Residue replacements in a minibinder against bacterial GlcG

The target was the bacterial Glc operon protein GlcG.

Target sequence: MFLITILNHMKRPLIPLIIIFTFIIINTNAQTQETMNLDWATKIADAAQEKAVNENWNVVIAILDQGGNLILLKRMDGTQIGSIEIAQLKAKTAFEFKRSTKVFEDMIKNGAVHLTTMPITAVEGGLPIFKNGDLIGAIGISGVTSAQDGIIAEAALKAVGLME

Starting binder sequence: MEKLKKFLDEFKDIVENKDQLTHREMEKIADKFAEVFKEVNESGSKKVESLFVKLFMESSGGEKLTADKKKKLLEIIDEVREAADQ

Co-folded model of the target and the binder:
């Protein structure tokens, strides 16, 4: 009885300190992990818009987050309404397959017609977004030719340091 | 089928020796898939074509080459090569 009471009293300060130290380490590691957020999505979309404006192109810009969910959709004035959905579908394909949608377009152009039966948007203008090797989202561009949509997507990611 | 066999050797070497690919490396590999597929399609071999498309689809899925991913890729590479030798 007496020995148990002394042992419990001596250990109490150590238990709270260990818990606090462990919590700090866990939080520090979580804070160094980068994810897509609205600030990043806005920077990427603004860079895409700037490229489109400089070329006199009108496009829809779609940004997906790390879960593949839409976080930002920006339609430039004068862009055809069909591009609203197509930009999102390009981004979705790039996210789900972790590949440029150009790759699917090129395979089909070279005769892989079976790929047209897959639930993908096989038209250039979708890019996955990687940060430090991790997939953090995707971008989709639609409104001009597929090649021009791809130029905008690539320029946007390069401008914000998410592509070399 | 010279481009196909060269590509299979190059891709096998990558799969065996790397655990992760950069975005630029993945883009280069994807461009080569499309280029090589033109030769595969022109050959008229539907078996080689089907297996090469299977290899292309399996090679998707991100930058990390896990042991399971490597095993699947190496098996399909061998299947494409065997079909191409017929």
């Amino acid at each position: 009885m007496f020995l148990i009471t002394i042992l419990n009293h001596m250990k109490r300060p150590l238990i709270p300190l260990i818990i606090i130290f462990t919590f700090i380490i866990i939080n520090t590691n979580a804070q160094t992990q980068e994810t897509m957020n609205l600030d990043w999505a806005t920077k990427i979309a603004d860079a895409a818009q700037e490229k489109a404006v400089n070329e006199n192109w009108n496009v829809v810009i779609a940004i997906l987050d790390q879960g593949g969910n839409l976080i930002l959709l920006k339609r430039m004035d004068g862009t055809q309404i069909g591009s609203i959905e197509i930009a999102q579908l390009k981004a979705k394909t790039a996210f789900e397959f972790k590949r440029s949608t150009k790759v699917f377009e090129d395979m089909i152009k070279n005769g892989a017609v079976h790929l047209t039966t897959m639930p993908i948007t096989a038209v250039e203008g979708g890019l996955p977004i990687f940060k430090n090797g991790d997939l953090i989202g995707a971008i989709g561009i639609s409104g001009v030719t597929s090649a021009q949509d791809g130029i905008i997507a690539e320029a946007a990611l390069k401008a914000v340091g998410l592509m070399e | 089928m010279e481009k196909l066999k060269k590509f299979l050797d190059e891709f096998k070497d990558i799969v065996e020796n790397k655990d992760q690919l950069t975005h630029r490396e993945m883009e280069k590999i994807a461009d080569k898939f499309a280029e090589v597929f033109k030769e595969v399609n022109e050959s008229g071999s539907k078996k080689v074509e089907s297996l090469f498309v299977k290899l292309f689809m399996e090679s998707s899925g991100g930058e990390k080459l896990t042991a399971d991913k490597k095993k699947k890729l190496l098996e399909i590479i061998d299947e494409v090569r065997e079909a191409a030798d017929q």

All structures and effects described here were predicted by a structural model and, though plausible, have not been verified by experiment.

Trial 1 applied E35→I/K38→E to helix 2 of the starting binder, the initial working design. K38 had rested against target N110, which E35 only grazed. Predicted affinity was essentially unchanged, and the pair was not kept. The new side chains met N110 much as the old ones had, suggesting that this neutral amide was indifferent to the charge beside it.

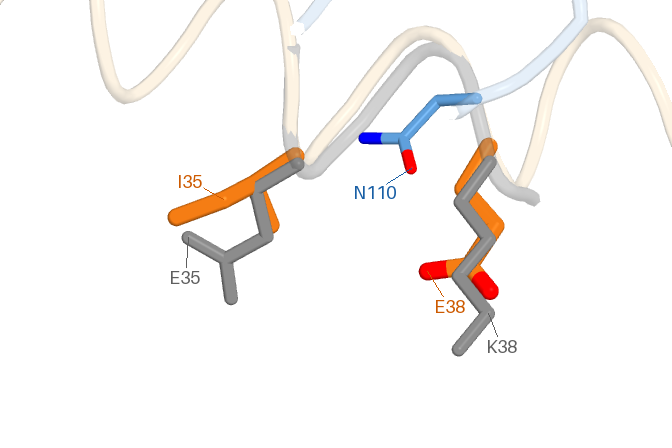
E35→I/K38→E beside target N110, with old side chains in gray, new ones in orange and target residues in blue. Here and below, any dashes link polar atoms that lie close in one sampled model; a bond that most other predictions lack is treated as absent in the text.

Trial 2 made the replacement A30→D in helix 2, where the alanine had packed against target V103. Predicted affinity increased greatly, and the variant became the working design. D30 kept the V103 contact while lying against target R99 and forming a salt bridge with it. Nearby, binder D31 gained a salt bridge to target K102, and binder S60 took over a hydrogen bond to R99 from S59. The likely reason for the gain was that the short carboxylate side chain complemented the arginine's positive charge without giving up the existing packing.

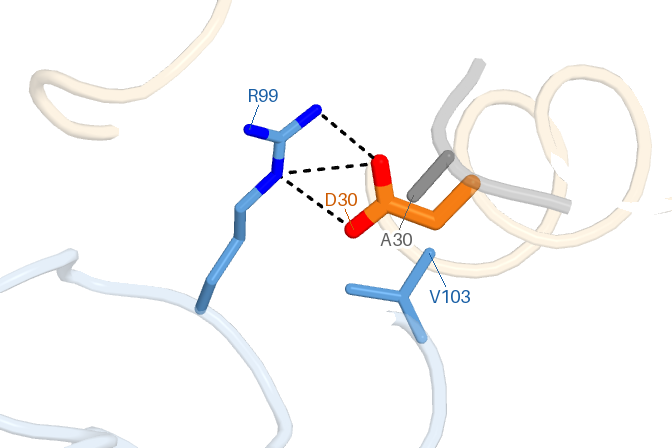
A30→D with target R99 and V103.

Trial 3 introduced E49→H in helix 3, at a glutamate that only brushed target G111. Predicted affinity decreased, so E49 was retained. The histidine made marginal contact with target G111 and H114, too little to explain the loss.

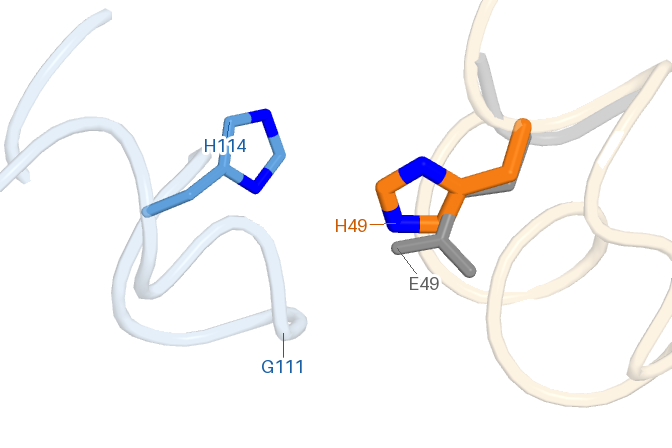
E49→H with target G111 and H114.

Trial 4 combined F37→M/S60→P. F37, in helix 2, had covered target M107, N110, G111 and A112, while S60, in the loop after helix 3, had touched target F97 and hydrogen-bonded to R99. The pair increased predicted affinity and was carried forward. M37 still packed against M107, N110 and A112. P60 only skimmed R99, but binder S59 gained a backbone hydrogen bond to that arginine. Flexible methionine may have fitted the patch better than a rigid ring, or proline may have steadied the loop; their contributions were not separated.

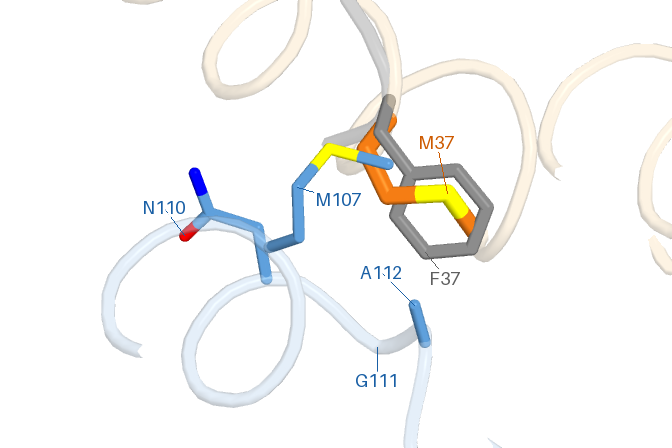
F37→M with target M107, N110, G111 and A112.

Trial 5 placed E63→P in the same loop, where the glutamate had leaned on target K98. Predicted affinity stayed about level, and the working design was left alone. P63 lay against target F130 and G133 instead, and binder K64 formed a salt bridge with target D134. One set of contacts had apparently been traded for another of similar worth.

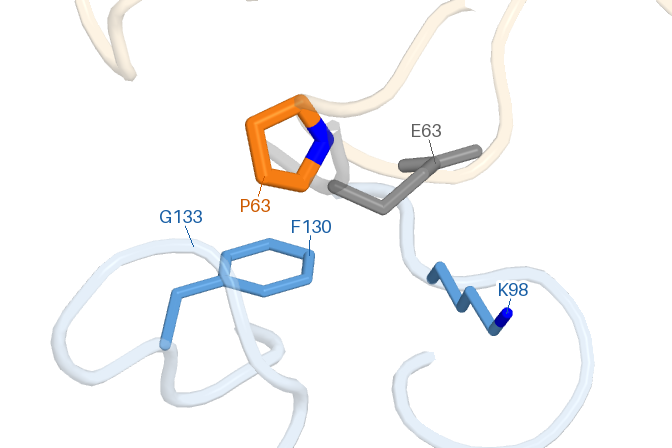
E63→P with target K98, F130 and G133.

Trial 6 tested E63→L/K64→E. E63 had contacted target K98, and K64 had rested on target G133, with a hydrogen bond joining their backbones. No appreciable change in predicted affinity followed, and neither replacement was kept. L63 packed against target F130 and binder V53 against target L115, whereas E64 had no persistent partner. The added hydrophobic packing may have offset the loss at G133, or both may have mattered little.

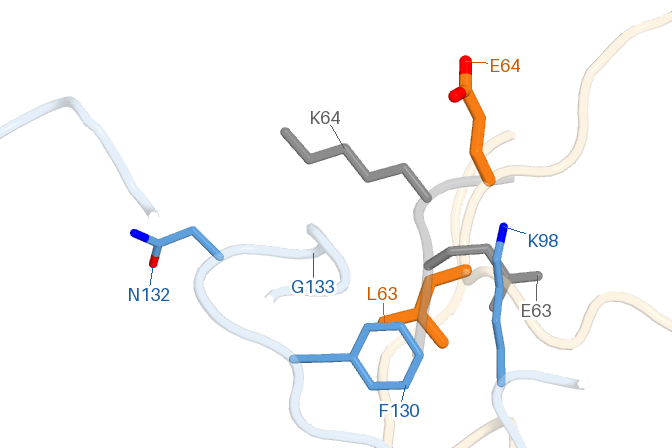
E63→L/K64→E with target K98, F130, N132 and G133.

Trial 7 made K64→N alone, again replacing the lysine that adjoined target G133. Predicted affinity was much the same, and K64 stayed. The asparagine made no lasting contact with the target, while shifts elsewhere included a new salt bridge between binder R24 and target E164. The contacts of position 64 thus seemed dispensable or readily compensated.

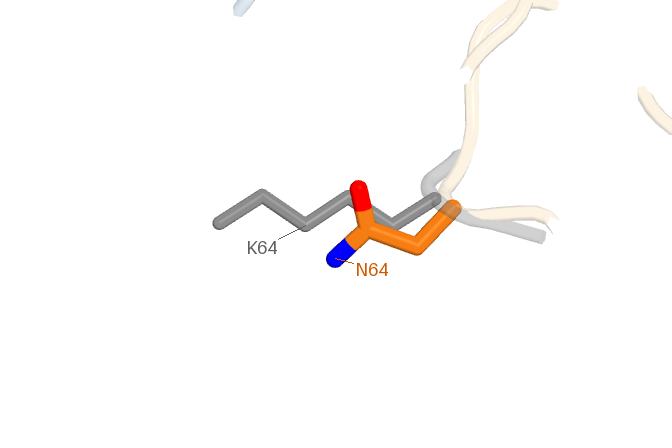
K64→N, with the old binder superimposed on the new pose and no target residue near enough to be drawn.

Trial 8 introduced R24→H/K38→Y in helix 2. R24 had been in slight contact with target E164, and K38 had lain against target N110. The pair left predicted affinity about where it was and was set aside. Both new residues reproduced the old contacts. Lysine, glutamate and tyrosine had now all packed similarly at position 38, which suggested little chemical preference there.

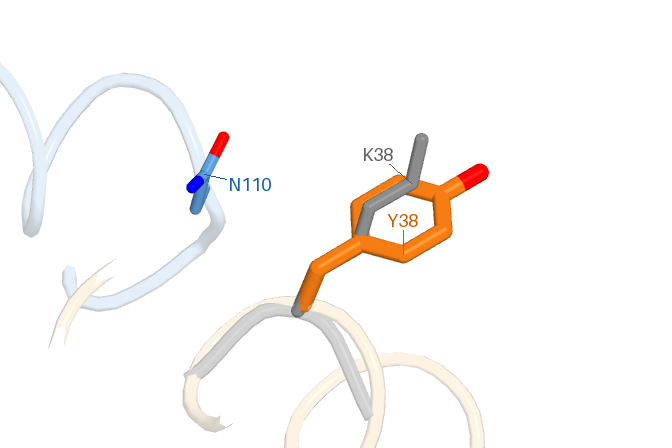
K38→Y with target N110.

Trial 9 made the replacement M37→S, at the methionine spanning target M107, N110 and A112. Predicted affinity decreased sharply, and M37 was retained. Serine reached only M107, and a new hydrogen bond from binder N41 to the backbone of target N110 did not make up the difference. The small polar side chain probably left uncovered a surface that either methionine or phenylalanine could bury.

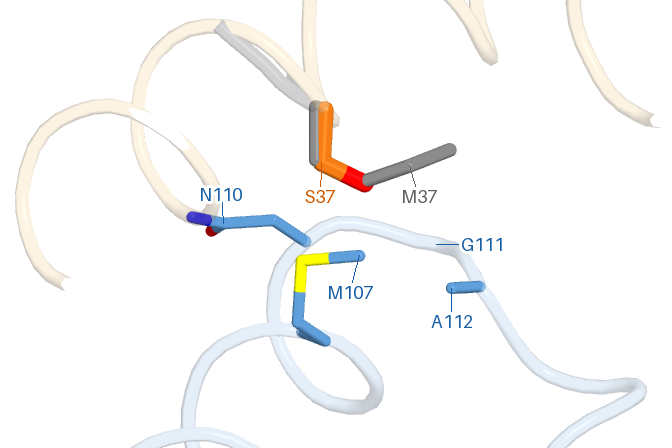
M37→S with target M107, N110, G111 and A112.

Trial 10 applied V53→F/M57→R to helix 3. V53 had lightly touched target A112 and L115, and M57 had nestled against target F97, F104 and M118. A large decrease in predicted affinity resulted, and the pair was dropped. F53 packed against L115, but R57 held no stable contact, and binder M37 lost its packing against target N110. Putting a charged group at a hydrophobic cluster was the likeliest cause, although crowding by F53 could not be excluded.

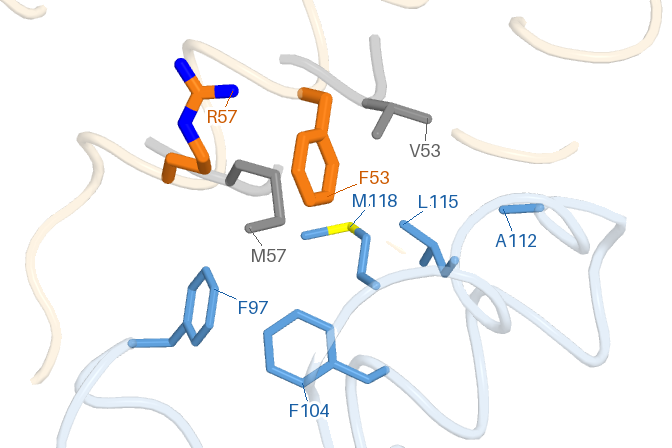
V53→F/M57→R with target F97, F104, A112, L115 and M118.

Trial 11 tested K64→Y, at the loop residue whose backbone had bonded to target G133. Predicted affinity hardly moved, so the lysine remained. Y64 merely grazed target D134, while binder E63 came to rest on G133. As with asparagine, the position appeared tolerant of a different side chain.

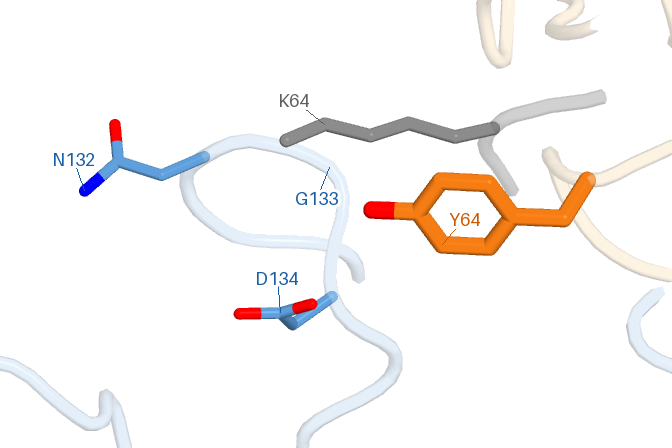
K64→Y with target N132, G133 and D134.

Trial 12 reversed a charge in helix 1 with E16→K, at a residue with no consistent target contact. Predicted affinity was effectively unaltered, and the replacement was not adopted. K16 likewise stayed clear of the target, presumably too far away for its charge to matter.

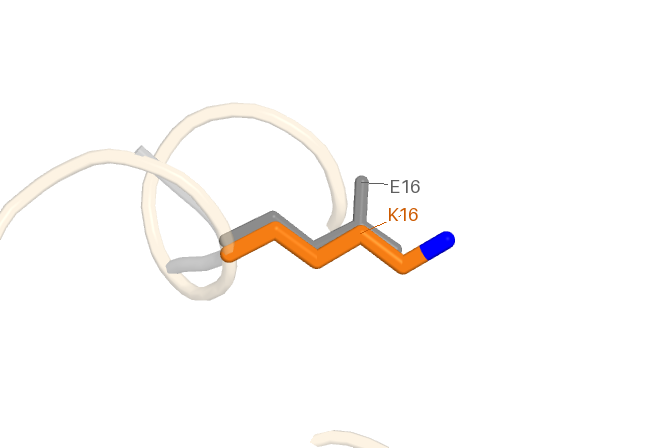
E16→K, with no target residue near enough to be drawn.

Trial 13 combined Q20→R/E27→Q. Q20, in the loop before helix 2, had brushed target N132 and G133, and E27, in helix 2, had sat near the similarly charged target E154. There was no clear change in predicted affinity, and the working design stood. R20 hydrogen-bonded to the backbone of G133, and Q27 removed the pairing of like charges. Such polar changes may have counted for little because water competes for hydrogen bonds and screens charges.

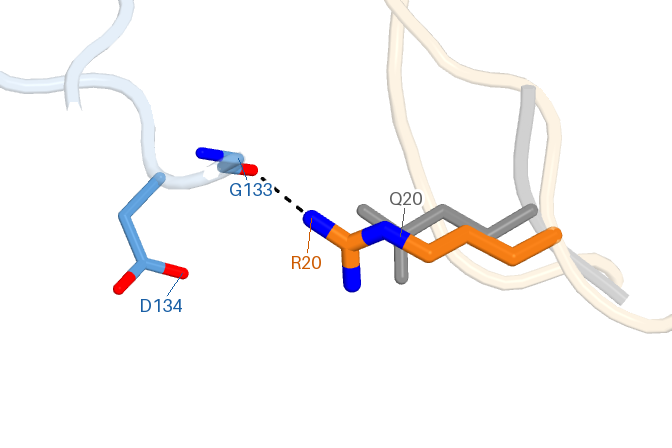
Q20→R with target G133 and D134, the old binder being superimposed on the new pose.

Trial 14 introduced E27→Y/M37→W, at the glutamate near target E154 and the methionine lying on target M107, N110 and A112. Predicted affinity decreased substantially, and both replacements were discarded. Y27 packed against target S100, L127 and M163, and W37 extended to target G111 and H114 and hydrogen-bonded to the N110 backbone. However, binder M57 lost its contacts with target F104 and M118, as did binder N41 with G111. One or both large rings may have propped the binder away from the hydrophobic cluster, at a cost exceeding the local gains.

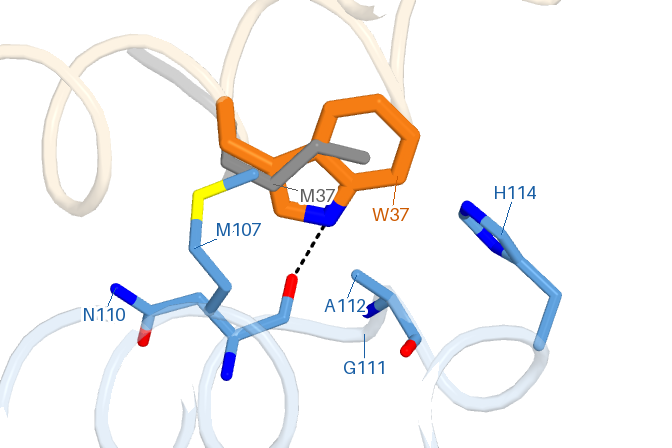
M37→W with target M107, N110, G111, A112 and H114.

Trial 15 tested V53→L/E63→L. V53 had skimmed target A112 and L115, and E63 had rested on target K98. Predicted affinity increased, and the variant became the working design. L63 packed against target F130 and G133, while L53 only lightly touched target M107 and A112. Binder H23 gained packing against target P128 and F130, and binder P60 against target R99, although binder M57 lost contact with target F104. Better nonpolar coverage of F130 was a plausible reason. Yet E63→L had brought no gain alongside K64→E, and neither leucine was tested alone, so the increase could be assigned only to the pair.

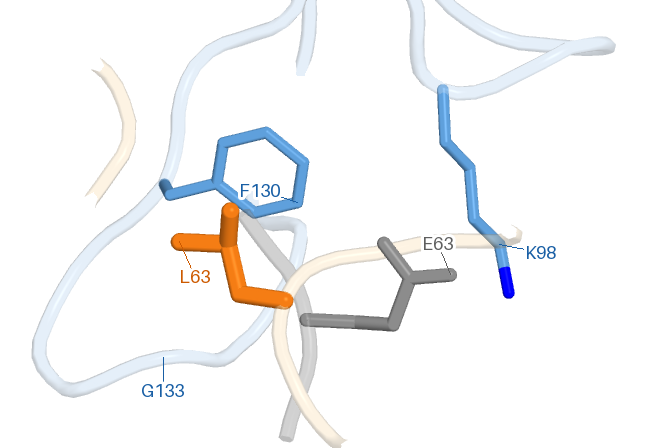
E63→L with target K98, F130 and G133.

The best design overall carried A30→D/F37→M/V53→L/S60→P/E63→L. Its predicted affinity was far above that of the starting binder, and its interface was modelled with confidence.

Final binder sequence: MEKLKKFLDEFKDIVENKDQLTHREMEKIDDKFAEVMKEVNESGSKKVESLFLKLFMESPGGLKLTADKKKKLLEIIDEVREAADQ

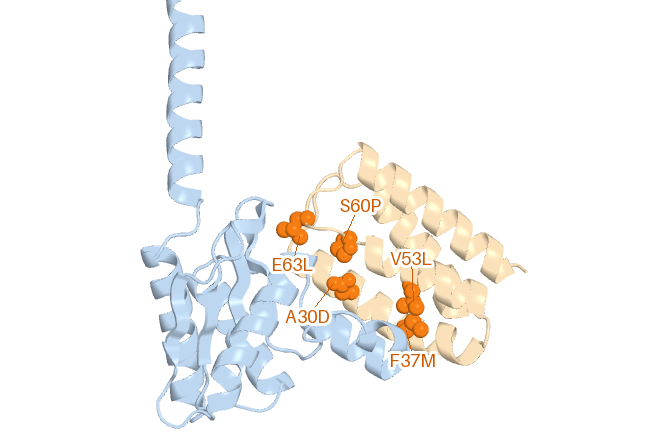
The whole final complex, with the target in pale blue, the binder in pale orange and side chains that differ from the start as orange spheres.

Taken together, the predictions favored a binder that paired an acidic residue with target R99 and covered the neighboring nonpolar surface. Aspartate at binder position 30 gave the clearest gain, accompanied by a salt bridge from binder D31 to target K102. Position 37 was best served by a sizeable hydrophobic side chain, such as methionine, against target M107, N110 and A112. Binder M57 covered target F97 and M118, and binder F56, which was never varied, lay against target R99, V103, F104 and M107. Around target F130, the favored design placed binder H23, M26 and L63. The leucines at 53 and 63 and the proline at 60 were supported only as members of pairs, while binder positions 16, 20, 24, 35, 38 and 64 appeared tolerant of the replacements tried.

The predictions disfavored serine at binder position 37, histidine at 49, arginine at 57 together with phenylalanine at 53, and tyrosine at 27 together with tryptophan at 37. In both of those pairs, added aromatic contacts came with lost packing at position 57, suggesting that extra bulk is best avoided where it would disturb the existing hydrophobic fit.